# Side-chain swaps in a minibinder against a Dopa 4,5-dioxygenase family protein

The starting design was a 72-residue minibinder that rested its first and third helices against a largely helical target from the Dopa 4,5-dioxygenase family.

Target sequence: MTKPGFIQHPWTHQRGDSMSAACVIEHIENEAMRGCGLYYEIYHHRVICRLLQLLQTLNGTDRITLTEEANRRGFTLDETSIKESRQCYSNIIREIRESQY

Starting binder sequence: MTKKELREDIVELMKMIVRANYKYAPYPFDLEGKSFDEQVEQMEKYVKNLSKKELEKAFDYYAGIVFTYILA

Predicted structure:
């Protein structure tokens, strides 16, 4: 059983290795910020998409822990926000595709 | 988003990952030794049989990779 606010370390894949949800989210935010030049308006959606990706790999308790920390930091993972984030990415994907021959 | 829209977007995301030679993306199918066209056929076969919830999970997964590591 991990400490409150900690989840299984998402990148080492070692049993019993853990990381605070706050540190995980800070790492994701740093990743999202590095690539937001041309696409600055999608920073928030990039964080949400990366969190959704990570949540797919976590057990139920760790999913709750990460979701609670994300919500506390302003990254709401409710169904409406998730759908908006997907649509934002879909619009960009289709724009890139249509800019090709 | 409809299932059709999700399938199309996921295939485009996978194409971007393959063309970028991003080797940390797990695929549920074998890409080694195949031409790009053959790889796309496997991508399309993969997404064809997924439920909407499975498509949403795959979309989130591959979009996360593309927009974090490839288009970043």
């Amino acid at each position: 059983m991990t400490k409150p606010g900690f989840i299984q370390h998402p990148w080492t894949h070692q049993r019993g290795d853990s990381m605070s949800a706050a540190c995980v989210i800070e790492h994701i935010e740093n990743e999202a910020m590095r690539g937001c030049g041309l696409y600055y308006e999608i920073y928030h959606h990039r964080v949400i998409c990366r969190l959704l990706q990570l949540l797919q790999t976590l057990n139920g308790t760790d999913r709750i822990t990460l979701t609670e920390e994300a919500n506390r930091r302003g990254f709401t993972l409710d169904e409406t926000s998730i759908k908006e984030s997907r649509q934002c990415y879909s619009n960009i994907i289709r724009e890139i595709r249509e800019s090709q021959y | 988003m409809t299932k059709k829209e999700l399938r199309e977007d996921i295939v485009e995301l996978m194409k971007m990952i393959v063309r970028a030679n991003y080797k940390y993306a797990p695929y549920p199918f074998d890409l080694e030794g195949k031409s790009f066209d053959e790889q796309v056929e496997q991508m399309e076969k993969y997404v064809k049989n997924l439920s909407k919830k499975e498509l949403e999970k795959a979309f989130d997964y591959y979009a996360g990779i593309v927009f974090t590591y490839i288009l970043a």

Binder helix 1 ran along the target's S90, I93, R94, I96 and R97. Helix 3 lay across a broader surface, reaching from R86 and Y89 to R46, R50 and Q53. All structures and binding outcomes here were computed, and only experiments could confirm them.

Each variant was made from, and compared with, the current lead, initially the starting design. Swaps always refer to binder residues.

## 1. Y61S/F67Q/Y69R

Y61S/F67Q/Y69R ranked far lower than the starting design. These helix 3 positions had all met the target: Y61 lay against Q53, F67 against Y89, I92 and I93, and Y69 hydrogen-bonded to R50. The variant could not be placed reliably, so its new contacts were unknown. Polar glutamine may have suited the hydrophobic patch poorly, but no swap could be blamed individually.

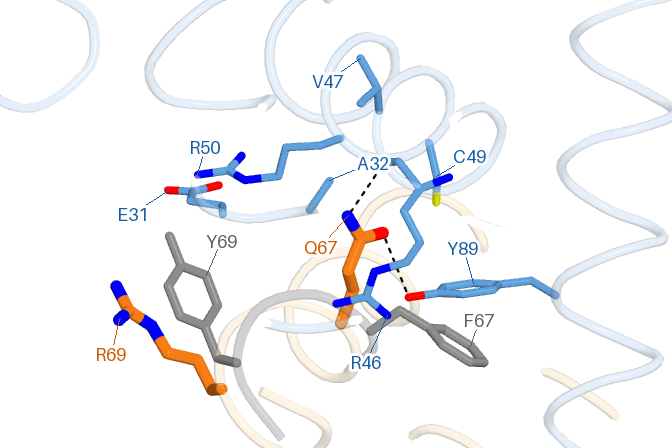
F67Q and Y69R near target E31, R46, R50 and Y89, with old side chains gray, new ones orange and target residues blue. The close-ups each come from a single predicted structure, whose polar contacts are dashed; only those that persist from model to model count as bonds in the text.

## 2. E5R/A63Q/F67Y

The variant E5R/A63Q/F67Y ranked lower. In the lead, the backbone of E5 hydrogen-bonded to target R94, while A63 and F67 both touched Y89. No dependable binding arrangement emerged. Positive charge near R94, extra bulk at 63 and a hydroxyl among hydrophobic groups were all possible liabilities.

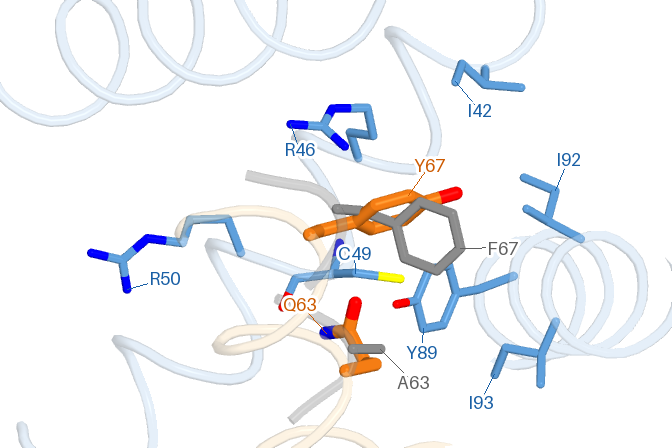
F67Y and A63Q with target R46, Y89, I92 and I93.

## 3. M1H

On its own, M1H ranked lower. The N-terminal methionine had rested on target R86 and S90, whereas histidine met R86 and Q87. Binder M16 gained contact with I93, but E5 lost its backbone hydrogen bond to R94. The flexible methionine may have seated the start of helix 1 better than a rigid ring could.

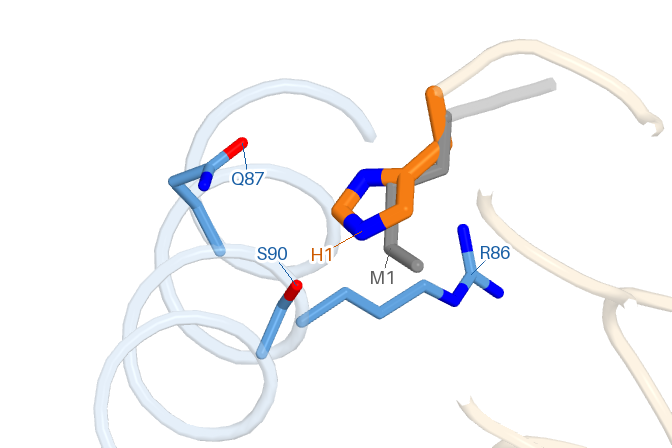
M1H beside target R86, Q87 and S90.

## 4. D9Y/F67M/A72L

D9Y/F67M/A72L fell far below the lead. D9 had hydrogen-bonded to target S90 and formed a salt bridge with R94, a charge pairing tyrosine cannot supply. F67M removed the ring lying against Y89, and A72L enlarged a terminal residue that only grazed G35 and R46. The modelled placement was too uncertain to show which change mattered.

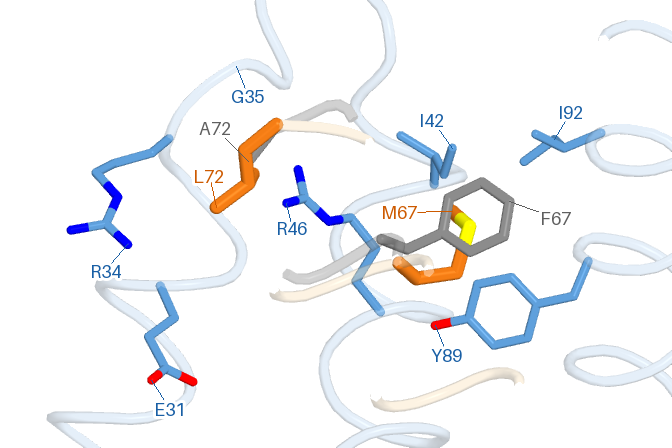
F67M and A72L near target G35, R46, Y89 and I92.

## 5. G64A

G64A ranked higher and became the current lead. Glycine in helix 3 had scarcely reached target C49 and Q53, but alanine packed against both, and binder E56 gained a salt bridge to R86. The added methyl group probably filled a small gap. Alanine also favors helices more than glycine does, which may have steadied this segment.

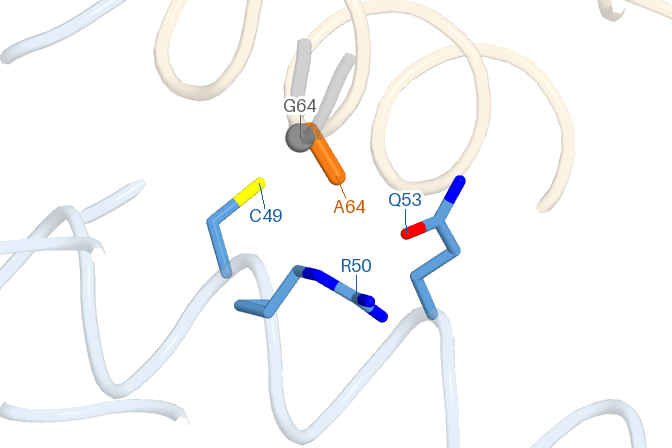
G64A facing target C49, R50 and Q53.

## 6. D30E/K57E/Y61S

With D30E/K57E/Y61S, the ranking was essentially unchanged, and the swaps were not kept. Position 30 stayed clear of the target. E57 retained the backbone hydrogen bond to Q56 but lost lysine's packing there, and S61 only brushed Q53, which tyrosine had packed against and hydrogen-bonded through its backbone. The large side chains at 57 and 61 therefore seemed dispensable.

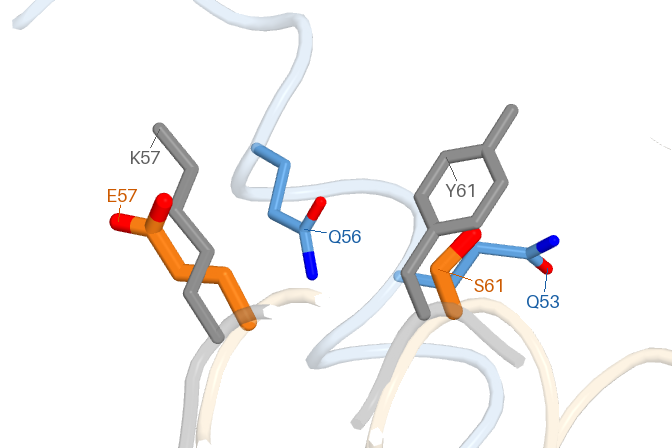
Y61S and K57E beside target Q53 and Q56.

## 7. F59A/I65Q/F67S

A far lower rank followed F59A/I65Q/F67S. F59 had lain against target R86, Y89 and I93, F67 had shared the latter two, and I65 had only skimmed Q53. The variant had no convincing position on the target. Removing both rings plausibly stripped away much of the hydrophobic contact, though the three effects could not be separated.

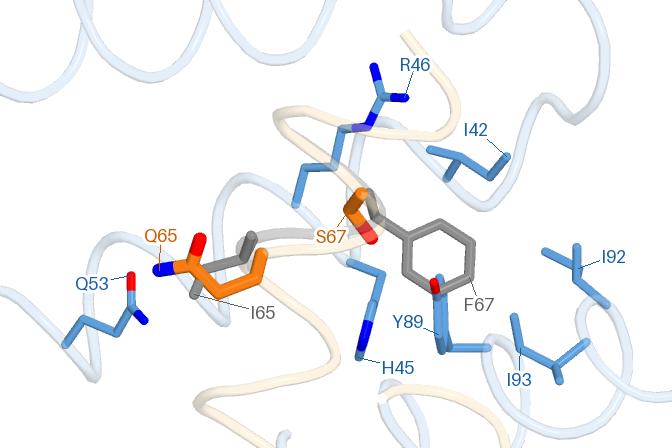
F67S and I65Q with target R46, Q53, Y89, I92 and I93.

## 8. L13F

L13F ranked lower. Like leucine, the phenylalanine in helix 1 touched target I93, but binder D9, E12 and F59 all lost their contact with that residue. The larger ring apparently crowded out its neighbors, so added hydrophobic bulk came at the expense of a shared fit.

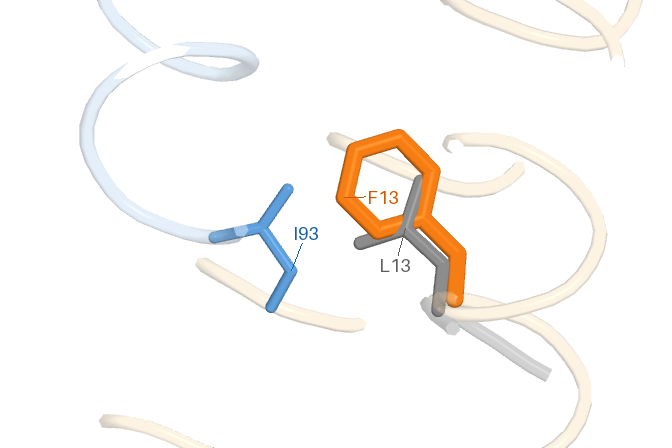
L13F against target I93.

## 9. Y22G/Y61N/T68S

Y22G/Y61N/T68S ranked higher, and all three swaps joined G64A in the current lead. At 61, tyrosine's packing and backbone hydrogen bond to target Q53 gave way to a side-chain hydrogen bond from asparagine, a natural pairing of amides. S68 only grazed E31 and R50, which threonine had packed against, and loop position 22 had no lasting target contact in either form. The new hydrogen bond may have helped, but no swap was tested alone.

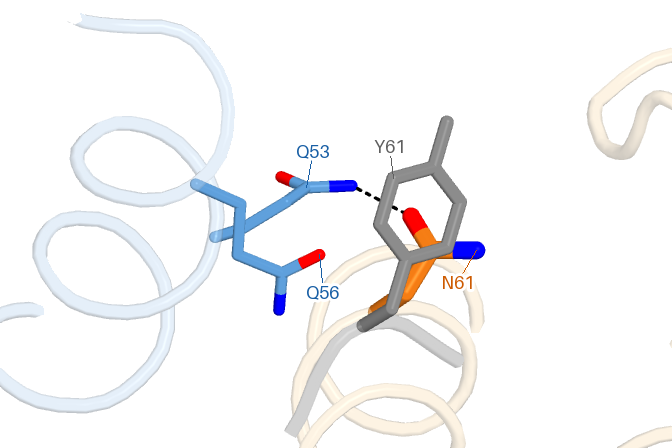
Y61N beside target Q53 and Q56.

## 10. R19K

R19K ranked about level with the lead and was not retained. Arginine in helix 1 had just reached target Q100, and lysine made no persistent contact. The swap preserved the charge and gave up only a marginal interaction, consistent with the lack of effect.

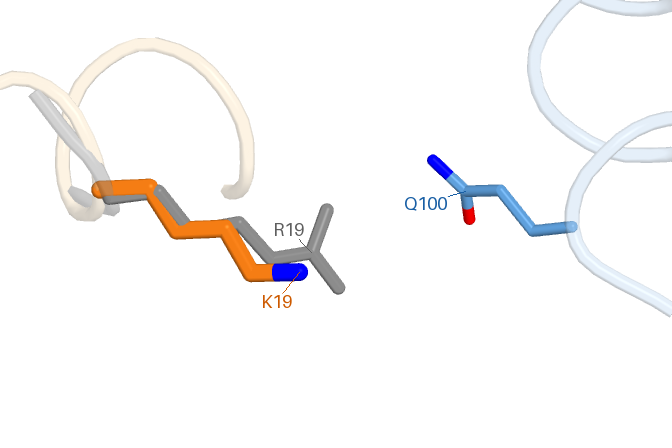
R19K near target Q100.

## 11. A64G

The reversion A64G ranked far lower. Alanine had fitted against target C49, R50 and Q53, all of which glycine hardly reached. Binder E5 also lost its packing on R94, and E56 its salt bridge to R86. This supported the value of the methyl group, now with different neighbors at 61 and 68.

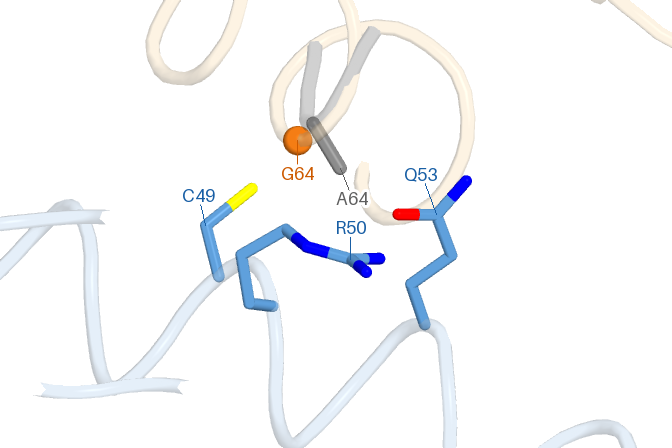
A64G opposite target C49, R50 and Q53.

## 12. P26E/E41K/E56F

P26E/E41K/E56F left the ranking much as it was, and the lead stood. Positions 26, in a loop, and 41, in helix 2, stayed off the target. F56 still lay against R86 but could not form glutamate's salt bridge. That bridge thus appeared optional, perhaps because an aromatic ring can also pair with arginine, or because binder D60 offered another negative charge.

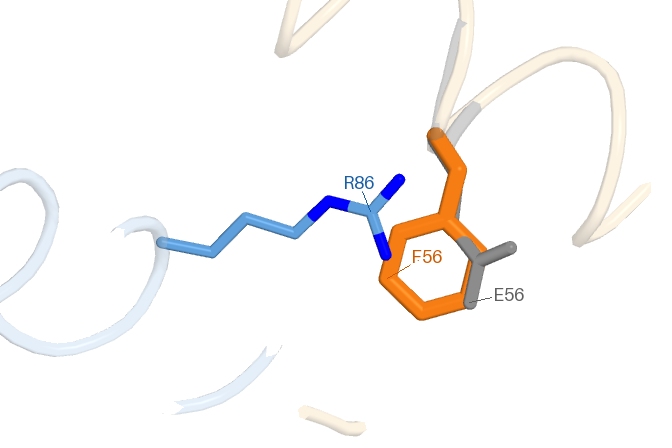
E56F against target R86.

## 13. A64F

A64F dropped far below the lead. Phenylalanine touched the same target residues as alanine, C49, R50 and Q53, and binder F59 gained contact with S90. However, the E5 hydrogen bond to R94, the D9 packing on I93 and the E56 salt bridge to R86 disappeared. The ring was probably too large for the gap and shifted the binder. Alanine thus outranked both a smaller and a larger residue.

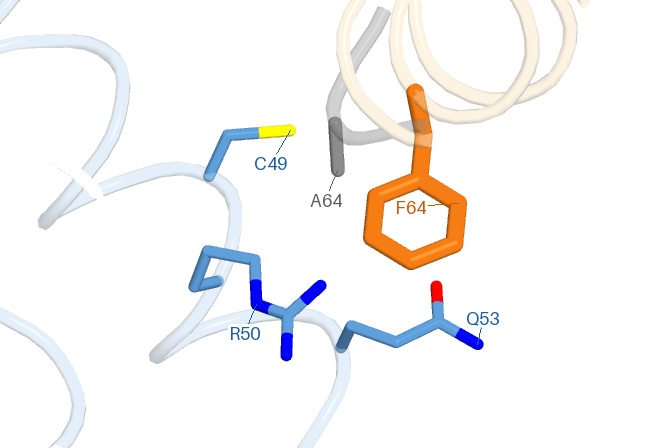
A64F facing target C49, R50 and Q53.

## 14. F67E

F67E alone ranked far lower. Phenylalanine had nestled among target I42, Y89, I92 and I93, with its backbone hydrogen-bonded to R46. With glutamate, no trustworthy complex was predicted. Burying a carboxylate among hydrophobic groups is costly, which probably compounded the loss of the ring. This isolated swap also strengthened the suspicion that replacing F67 had hurt the earlier combinations.

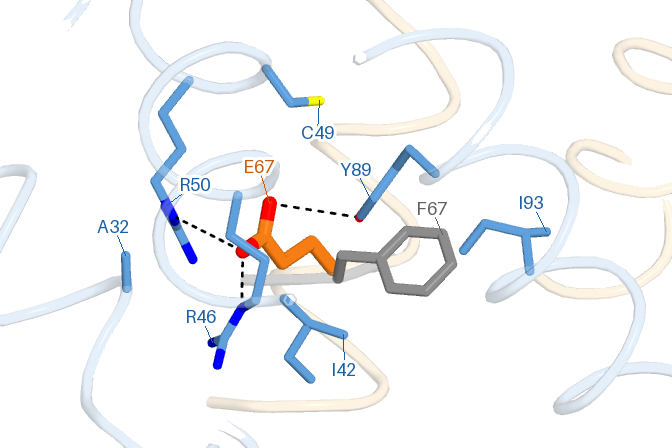
F67E among target I42, R46, Y89 and I93.

## 15. R19K/E41K/N61K

The combination R19K/E41K/N61K ranked far lower. None of the new lysines held a target contact, and the hydrogen bond from 61 to Q53 vanished. So did the links from binder E56 to R86, K57 to Q56 and D60 to L52. R19K had been neutral alone and E41K within a combination, making N61K the likeliest cause. Since serine had been tolerated at 61, lysine's length or positive charge near this arginine-rich surface may have been the problem.

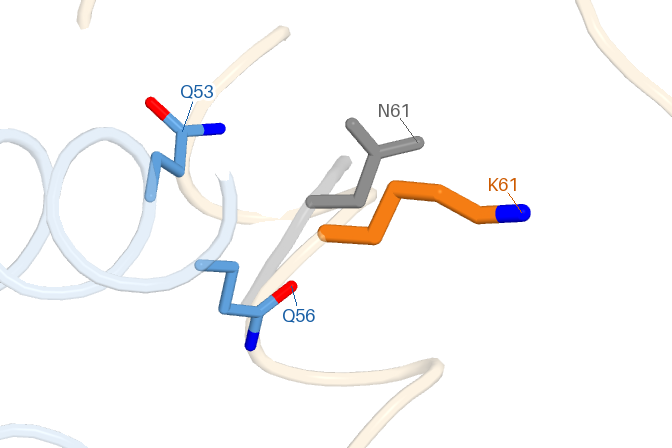
N61K near target Q53 and Q56.

## 16. E12W/E56W/F67L

E12W/E56W/F67L also ranked far lower. E12 had lain against target I93 and R97, E56 had paired with R86, and F67 had occupied the hydrophobic patch. The variant's position could not be established. Leucine may have filled the patch less well than a ring, but the bulky tryptophans could equally have interfered.

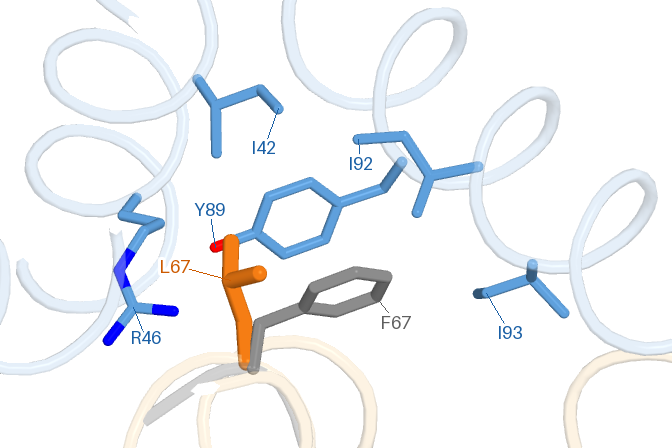
F67L with target I42, R46, Y89, I92 and I93.

## 17. E54K

E54K ranked about the same as the lead and was not carried forward. Although position 54 belonged to helix 3, neither side chain made sustained contact with the target, which probably explained why reversing its charge mattered so little.

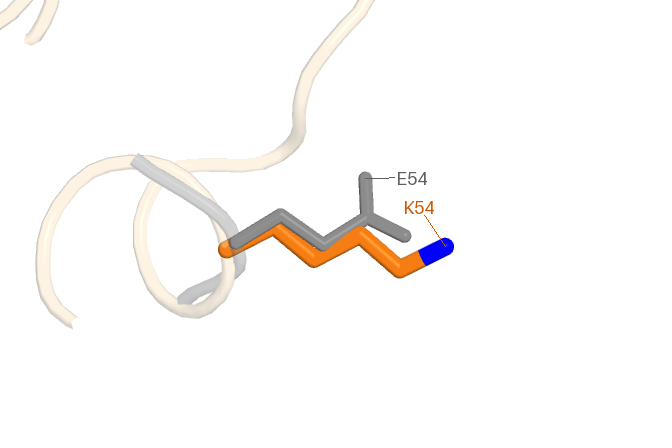
E54K, with no target residue close enough to be drawn.

## 18. D60N/N61D/A72M

D60N/N61D/A72M came out far lower. D60 had touched target L52 and formed a salt bridge with R86, whereas neutral N60 met C49 and hydrogen-bonded to its backbone. D61 still hydrogen-bonded to Q53, and M72 only brushed the G35–G37 loop. Binder M16 and L71 gained contacts with I93 and I96, respectively, but E5 and E8 lost hold of R94. Losing the charge at 60 may have let the binder slip, although that swap was not isolated.

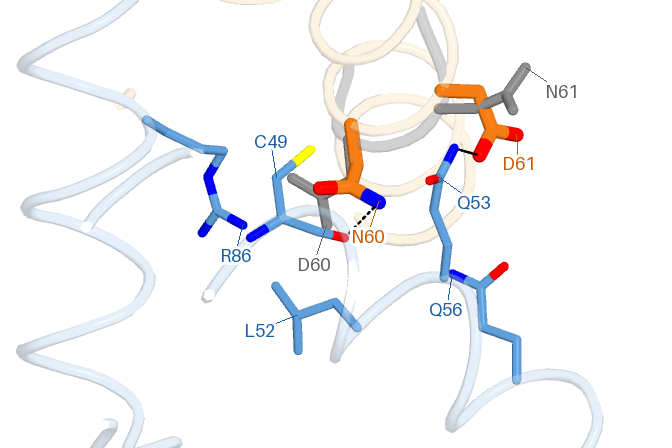
D60N and N61D among target C49, L52, Q53 and R86.

## The final design and what the target favors

The best design overall was variant 9, carrying Y22G/Y61N/G64A/T68S. It ranked far higher than the start, and its interface was predicted with confidence.

Final binder sequence: MTKKELREDIVELMKMIVRANGKYAPYPFDLEGKSFDEQVEQMEKYVKNLSKKELEKAFDNYAAIVFSYILA

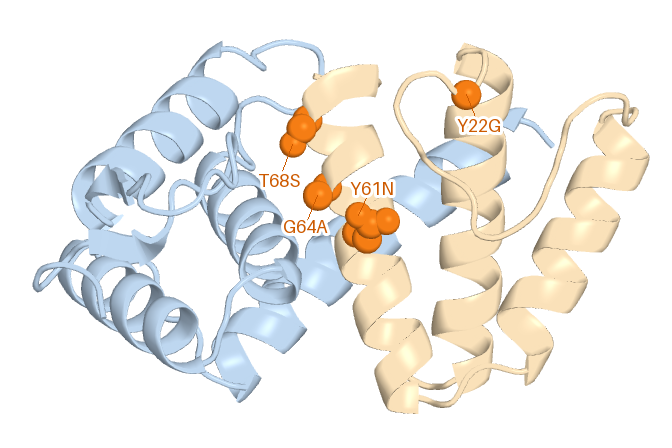
The final complex, with the target pale blue, the binder pale orange and side chains differing from the start as orange spheres.

The predictions favored a closely fitted hydrophobic center. Binder F67 covered target I42, Y89, I92 and I93, supported by F59, A63 and L13. Every variant replacing F67 ranked lower, although only glutamate was tested alone. Size mattered too: leucine outranked phenylalanine at 13, and alanine was the best residue tried at 64, against target C49, R50 and Q53.

Around this center, the favored design answered the target's arginines with acidic side chains, E8 and D9 at R94 and D60 at R86, though their separate contributions remained untested. It kept methionine at 1 and placed a small polar asparagine at 61 beside Q53. Binder positions 19 and 54 tolerated the swaps tried, as did 26, 30, 41, 56 and 57 in combinations.

For predicted binding, the changes to avoid were negative charge at 67, glycine or a bulky ring at 64, a ring at 13 and histidine at 1. Less certainly, the predictions also argued against lysine at 61 and against removing the acids at 9 and 60.